Substitutions in a nanobody directed at a bacterial thioesterase

The target, a thioesterase from the Bacteroidota/Chlorobiota group, possibly one domain of the protein: MDSEIIELESSTKIRVRYAETDKMGFVYNGMYFTYFEVGRTEMMRKAGLPYSELEKLGYQLPLVSAHVDFKSPAFYDDELEIVAHLKFEKKATMKINYNIFRDNSTIAEGYTVHSFINAVTKKPVRPPKVFIEALESASKQK

The starting nanobody (VHH): QVQLVESGGGLVQAGGSLRLSCAASGSTSSINRMGWYRQAPGKQRELVAAILRRGGTIYADSVKGRFTLSRDNAKNTVYLQMNSLKPEDTAVYYCNVIGDDEYWGQGTQVTVSS

Predicted structure:
């Protein structure tokens, strides 16, 4: 009955702002990593453990690596749907996958990889119990 | 949609106790966390205590050992028992519920006189 894997998916919408686009009207390529951050931040908030509160508990989740594939350009005033998907294996690192849509069209997709560290010592830690409990509470996979 | 009804609060002498309650109704099956924040004048709102769907609790360091959060699942109600109150605990206390969406209560004043 015990699952070693917790799955969580979250959807958030944003509106592309003028400052996020280049002179050609395209969203800057690096902006998609910020959109990924919006997605994962909202996913953790809805799970009941916003990143800011995890940090106050003495933990940090630094970004170890990231990847984005650009499928179609996005423009000023587009409404984008950011879908974050976490398949959490309770390991020392975790990978979050992302899809960004405009309506039914894929704009970008990719992933981020994060580690868990103690905020004071900066040393690696196992995922905190409170983090695991938040994901389990939000998963509803029973 | 979730509706929150807060009760409790008031004026108490230092060393005293108060109990806050927050009852949630409506779409309560979507709730992942219930708890309390507080905000003193001129300060940022801070988490006081929260309870997760599966029972895990979170407490601010400043209240550990003095405050106890409990939940009545049948009533979708959380209670914050605040013991050994200090003037520093003076603030407006807000019920907070997080799930598919986030909800806030109106706030209730707690004033601890020295």

The site was mostly helical and had two parts. One ran from target Arg45 to Leu57, with Gly48 and Pro50 in a loop, and the other from Lys129 to Gln141. In the first, the nanobody's Asn32 and Arg33 made hydrogen bonds to the target backbone, and Arg33 and framework Tyr37 engaged target Glu53. CDR2 lay mainly along the second. Residues are numbered sequentially along each chain, not by an antibody scheme. All structures and outcomes here were computed, not measured, and may be mistaken.

1. The first candidate carried S30W in CDR1, where the serine had no persistent contact with the target. It ranked higher than the starting design and became the running best. The tryptophan made no lasting contact either, so the interface did not explain the gain.

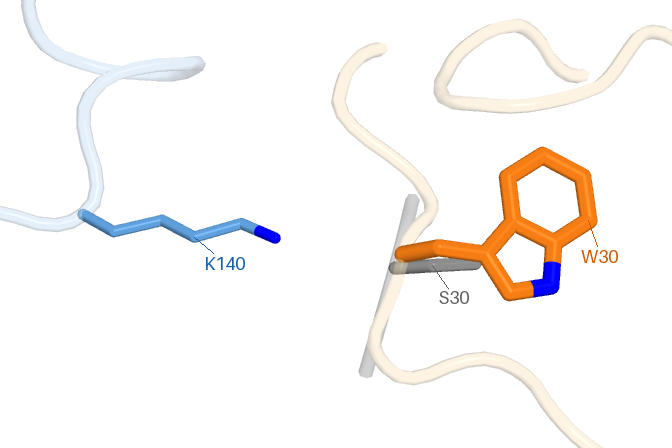
S30W near target Lys140, with the old side chain in gray, the new one in orange and target residues in blue. The close-ups each come from a single predicted structure, whose polar contacts are dashed; the description keeps to bonds found in a majority of the models.

2. G99E placed an acid in CDR3, at a glycine that only grazed target Lys46. Predicted affinity decreased sharply, and the candidate could not be placed on the target with confidence. A glutamate beside a lysine looks attractive on paper, but this position may have lacked room for a side chain, or needed a backbone conformation that glycine adopts most easily.

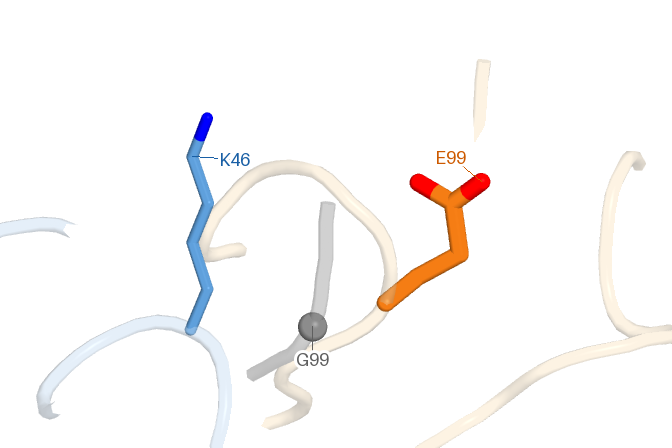
G99E beside target Lys46.

3. In CDR2, R53Y replaced an arginine that lay against target Ser137 and hydrogen-bonded to its backbone. The substitution was computed to be strongly unfavorable, and no reliable pose emerged. Arginine can deliver hydrogen-bond donors to a backbone carbonyl at the end of a long, flexible chain, which a rigid phenol probably could not reproduce.

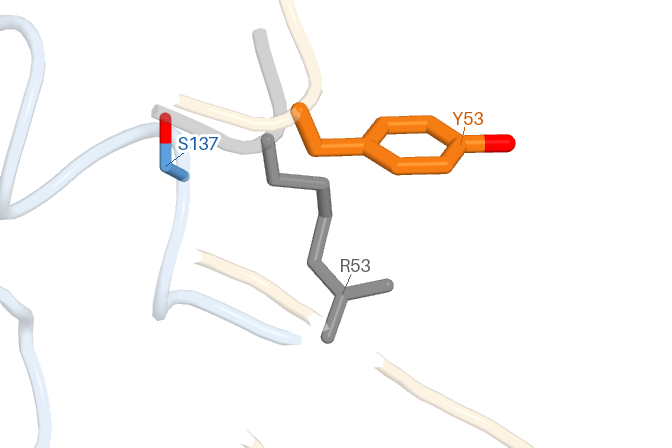
R53Y superimposed on the earlier design's pose, with target Ser137.

4. The next candidate combined R54N/G56D. Arg54 had rested on target Glu136 and Ser137, bonding to the Glu136 backbone and, through its own backbone, to Ser137, though it also sat near the like-charged Lys142. Gly56 had only brushed target Glu133. The pair ranked far lower, and its binding mode was uncertain. Removing a positive charge and adding a negative one beside two glutamates plausibly caused repulsion, but the two effects could not be separated.

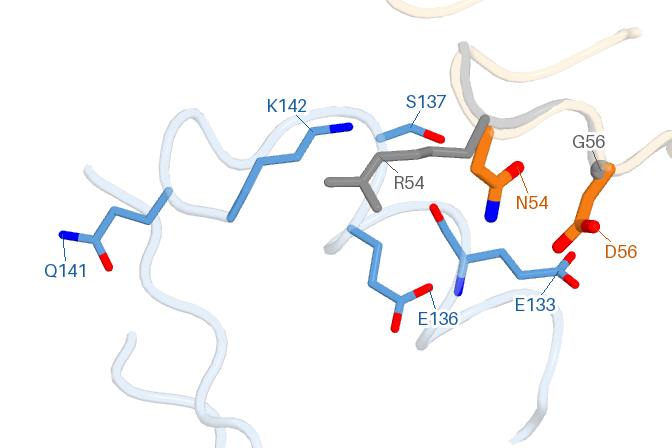
R54N/G56D superimposed on the earlier design's pose, with target Glu133, Glu136, Ser137, Gln141 and Lys142.

5. L52I/G99T put β-branched residues in two loops. Leu52 had been seated against target Gly48, Glu133 and Ala134, while Gly99 had its marginal contact with Lys46. Predicted affinity decreased greatly, with no dependable model of the complex. Branching close to the backbone could have been awkward at either position, and neither substitution could be blamed individually.

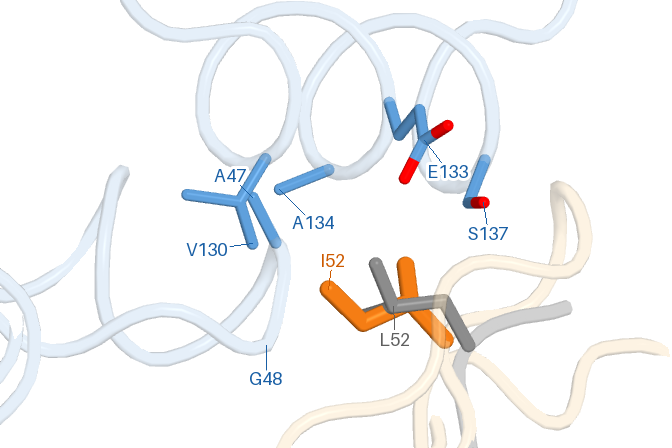
L52I superimposed on the earlier design's pose, with target Ala47, Gly48, Val130, Glu133, Ala134 and Ser137.

6. L52F changed the same leucine alone, where it lay between target Gly48 on one side and Glu133 and Ala134 on the other. This candidate ranked much higher and became the running best, now carrying Trp30 and Phe52. The phenylalanine kept all three contacts and also reached target Val130, while the backbones of binder Gly55 and Gly56 gained hydrogen bonds to Glu133. Glycine and alanine leave space on a protein surface, and the ring probably filled it more completely, settling CDR2 against the helix.

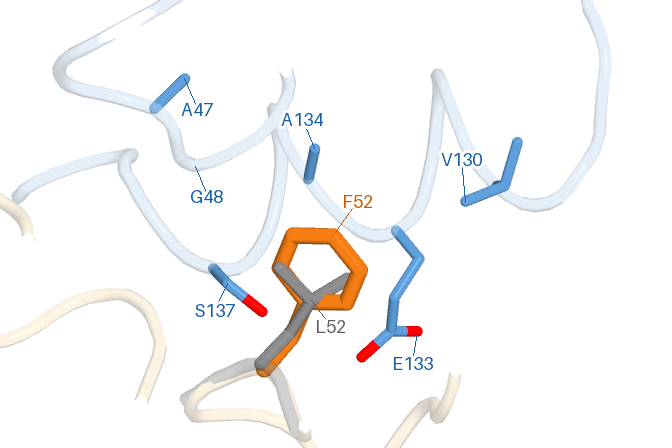
L52F among target Ala47, Gly48, Val130, Glu133, Ala134 and Ser137.

7. R33W exchanged a CDR1 arginine that had three roles: it lay against target Gly48, hydrogen-bonded to that residue's backbone and formed a salt bridge with Glu53. The result was computed to be very unfavorable, and the model gave no trustworthy placement. Tryptophan offers a broad surface but no charge and only one side-chain donor, so it was unlikely to satisfy both polar partners.

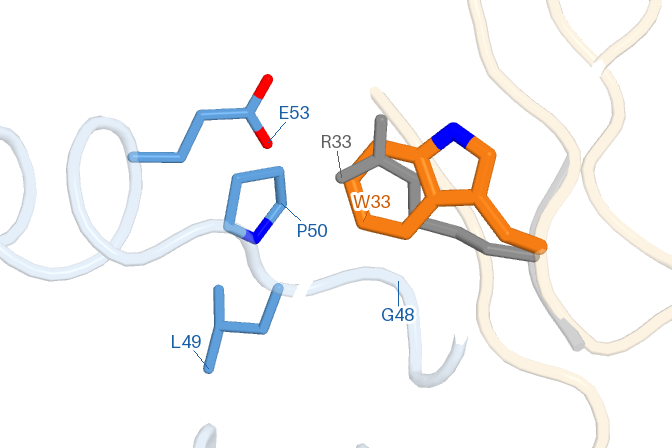
R33W superimposed on the earlier design's pose, with target Gly48, Leu49, Pro50 and Glu53.

8. R54G/G56A removed one CDR2 side chain and added a methyl group nearby. In the running best, Arg54 lay along target Glu136 and Ser137 and formed a salt bridge with Glu136, and the Gly56 backbone bonded to Glu133. The candidate ranked lower. Gly54 kept only the backbone hydrogen bond to Ser137, and Ala56 touched Glu133 without bonding to it. Binder Phe52 lost contact with Val130 and Glu133, and Gly55 lost its hydrogen bond, while Trp30, Asn32 and Arg53 picked up target Gln141. The nanobody seemed to have shifted toward that end of the site at the expense of its central contacts, though either substitution could have been responsible.

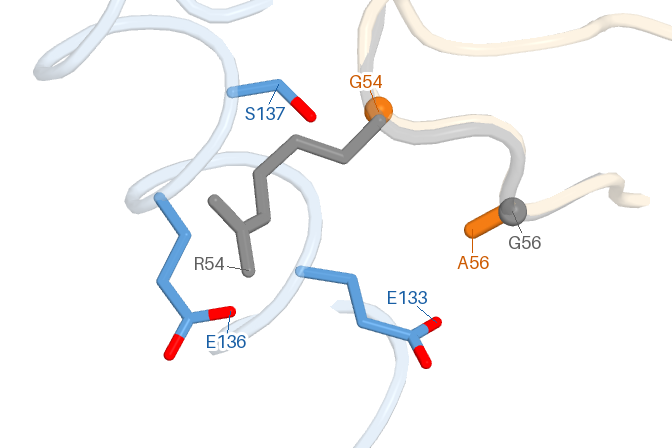
R54G/G56A with target Glu133, Glu136 and Ser137.

9. With F52K, a charged chain replaced the ring that contacted target Gly48, Val130, Glu133 and Ala134. Predicted affinity decreased steeply, and the candidate found no convincing pose. Although Glu133 was a potential partner, the surroundings were largely nonpolar, and lysine probably filled them poorly while paying to bury its charge.

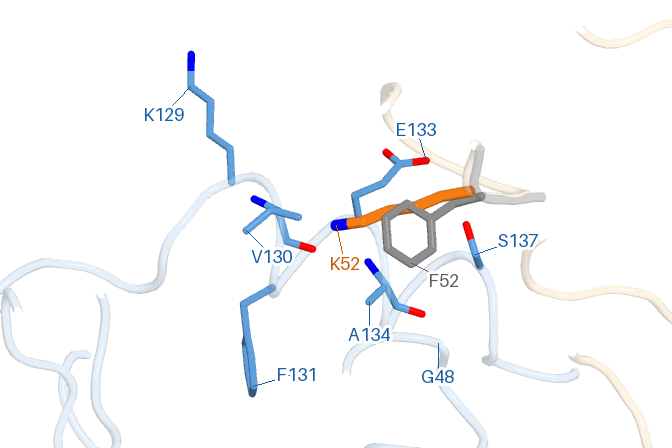
F52K superimposed on the earlier design's pose, with target Gly48, Lys129, Val130, Phe131, Glu133, Ala134 and Ser137.

10. G56S added a small polar side chain to the glycine whose backbone bonded to target Glu133. It ranked far below the running best. The serine did touch Glu133 and hydrogen-bond to it, but binder Phe52 lost its contacts with Val130 and Glu133, and Arg54 lost its salt bridge to Glu136. One local hydrogen bond apparently came at the cost of how the rest of the loop sat.

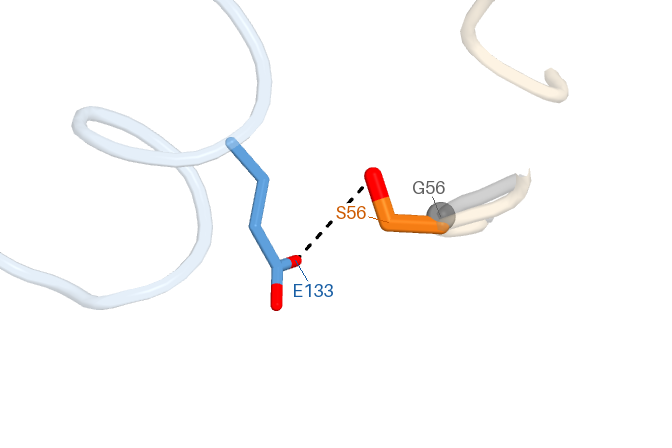
G56S beside target Glu133.

11. G56Y/I98M altered CDR2 and CDR3 together. Gly56 had offered only its backbone bond to target Glu133, and Ile98 was by now resting against target Arg45. Predicted affinity increased, and both substitutions joined Trp30 and Phe52 in the running best. Tyr56 spread over target Lys129, Val130 and Glu133, while Met98 contacted Gly48 and Pro50. In the framework, Tyr37 added packing against Glu53 as Leu47 lost it. The Gly55 and Gly56 backbone bonds to Glu133 disappeared, as did the contact between Phe52 and that glutamate. Broader side-chain packing probably outweighed these losses, but this candidate could not show how the gain was divided.

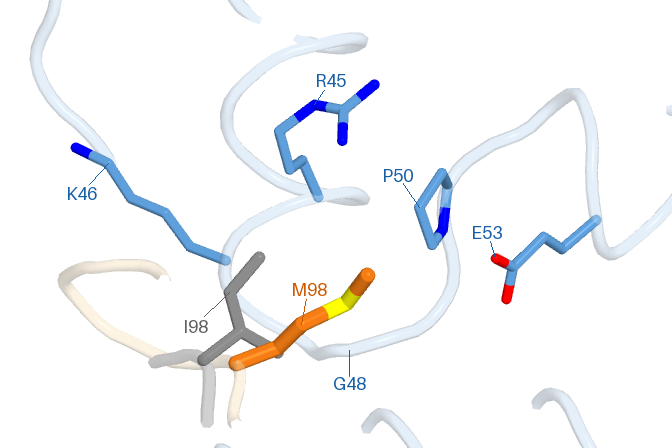
I98M with target Arg45, Lys46, Gly48, Pro50 and Glu53.

12. Y56S kept Met98 but cut back the tyrosine that covered target Lys129, Val130 and Glu133. The change was computed to be highly unfavorable. Ser56 touched only Glu133, again with a hydrogen bond. As with the earlier serine, binder Phe52 lost Val130 and Arg54 lost its salt bridge to Glu136, and this time the Arg53 backbone also lost its bond to Ser137. Serine thus seemed to unsettle CDR2 whichever residue occupied position 98.

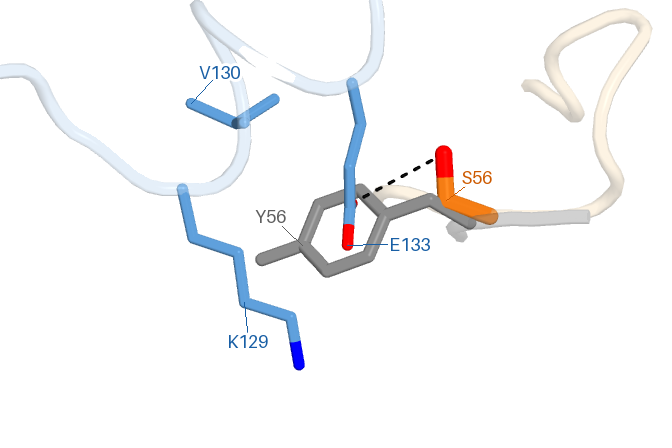
Y56S with target Lys129, Val130 and Glu133.

13. Y56L tried an aliphatic side chain in place of the ring lying across target Lys129, Val130 and Glu133. This candidate ranked lower. Leucine contacted Val130 and Glu133 but not Lys129, and binder Ile58 lost its contact with Val130. The backbones at positions 55 and 56 bonded to Glu133 again, and Phe52 regained that residue too. Those recoveries evidently did not make up for the reach and flat face of the tyrosine.

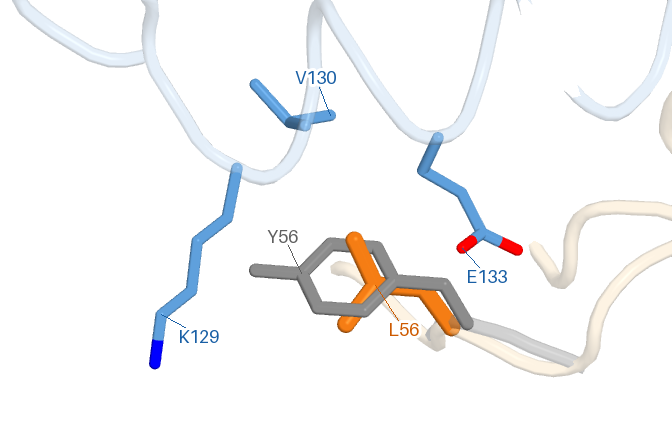
Y56L with target Lys129, Val130 and Glu133.

14. G99S made a small, uncharged addition to the CDR3 glycine at the fringe of target Lys46. Predicted affinity decreased markedly. The serine was no more engaged with Lys46 than the glycine had been, and elsewhere binder Trp30 gained target Lys140 while Ile58 lost Val130. These modest changes hardly accounted for so large a drop. Since serine and glutamate both fared badly, a need for glycine in the loop seemed likelier than a problem of charge.

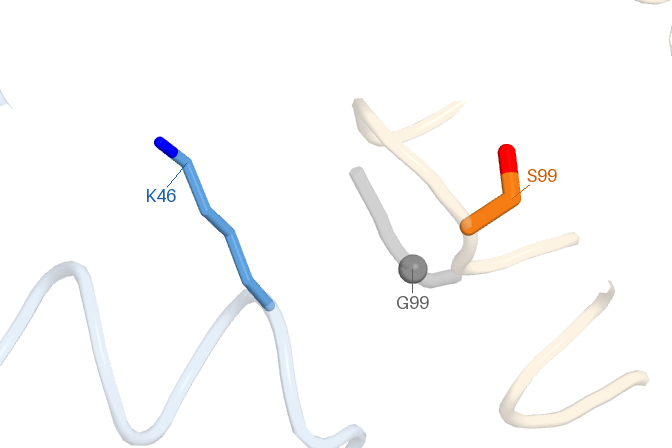
G99S beside target Lys46.

15. R53E reversed the charge of an arginine that lay against target Ser137 and hydrogen-bonded to it through both side chain and backbone. The substitution was computed to be unfavorable. Glutamate kept only a glancing contact with Ser137, and both bonds were gone. A carboxylate cannot donate to a backbone carbonyl, so this result, like that for tyrosine, suggested a need for arginine's long, flexible donor.

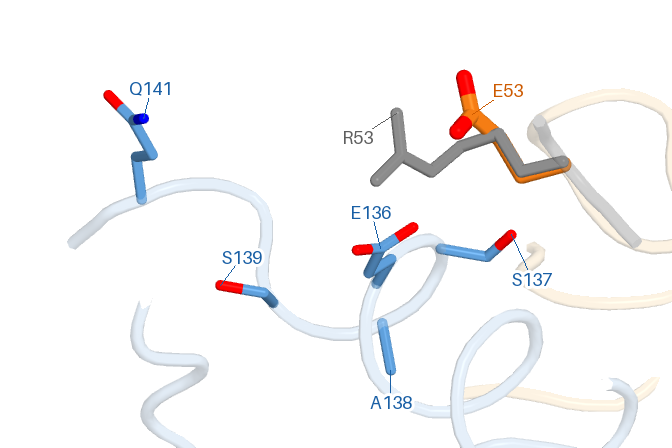
R53E with target Glu136, Ser137, Ala138, Ser139 and Gln141.

16. Y56W enlarged the aromatic residue resting on target Lys129, Val130 and Glu133. The candidate ranked below the running best. Tryptophan touched the same three residues, and binder Ile58 even gained target Leu57, so the contacts did not explain the decline. The indole may simply have matched the helix surface less closely than the phenol did.

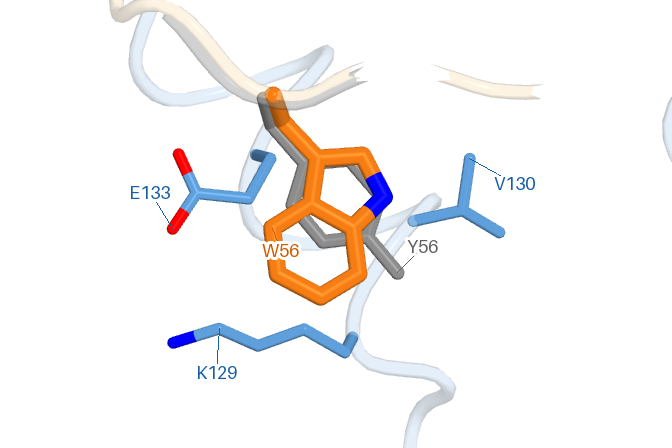
Y56W with target Lys129, Val130 and Glu133.

17. G99Y put a large ring at the glycine that skimmed target Lys46. Predicted affinity decreased by a wide margin. Despite its size, the tyrosine made only a marginal contact with Lys46, and binder Tyr37 lost its packing against Glu53. Acidic, small polar and aromatic residues had now all ranked far below glycine here, which pointed to a constraint on the shape of CDR3 or the space around it.

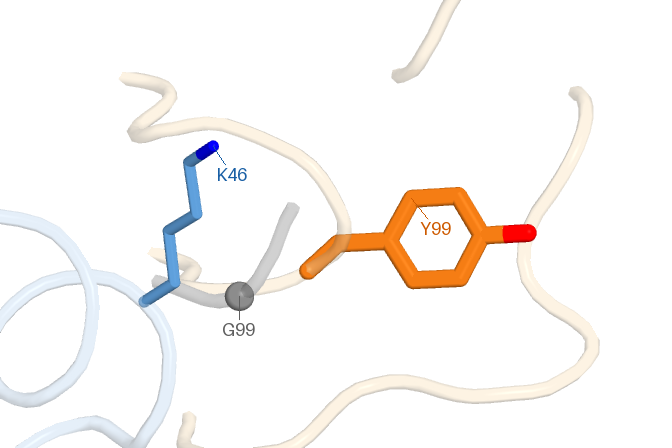
G99Y beside target Lys46.

The best design overall was candidate 11, carrying S30W/L52F/G56Y/I98M. It ranked far higher than the starting nanobody, and its interface was predicted with confidence.

Its sequence: QVQLVESGGGLVQAGGSLRLSCAASGSTSWINRMGWYRQAPGKQRELVAAIFRRGYTIYADSVKGRFTLSRDNAKNTVYLQMNSLKPEDTAVYYCNVMGDDEYWGQGTQVTVSS

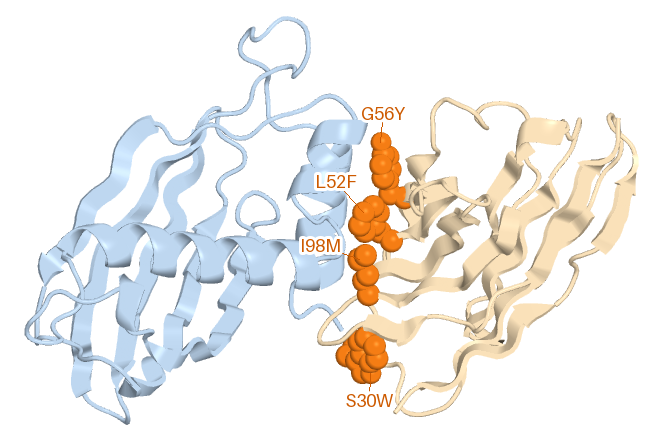
The final complex, with the target in pale blue, the nanobody in pale orange and the side chains that differ from the start as orange spheres.

For this target, the predictions favored aromatic packing in CDR2, flanked by arginines. Position 52 was best served by phenylalanine, spanning target Gly48, Val130 and Ala134. Position 56 preferred tyrosine across Lys129, Val130 and Glu133, with leucine and tryptophan lower and serine far lower. Arg33 tied the Gly48 backbone to Glu53, and Arg53 held Ser137. Arg54 finished with salt bridges to Glu133 and Glu136, although it was only ever replaced alongside position 56. Asn32, Tyr37 and Ile58 supported the interface at target Lys46, Glu53 and Val130, respectively, but were never varied. Met98 lay on Gly48 and Pro50 without its own contribution being isolated, and Trp30 helped for no visible reason.

The predictions argued against lysine at 52, serine at 56, aromatic replacements for Arg33 or Arg53, an acid at 53, and every side chain tried at 99. They favored keeping that glycine and covering the nonpolar surface around target Val130 while preserving the arginines' polar contacts.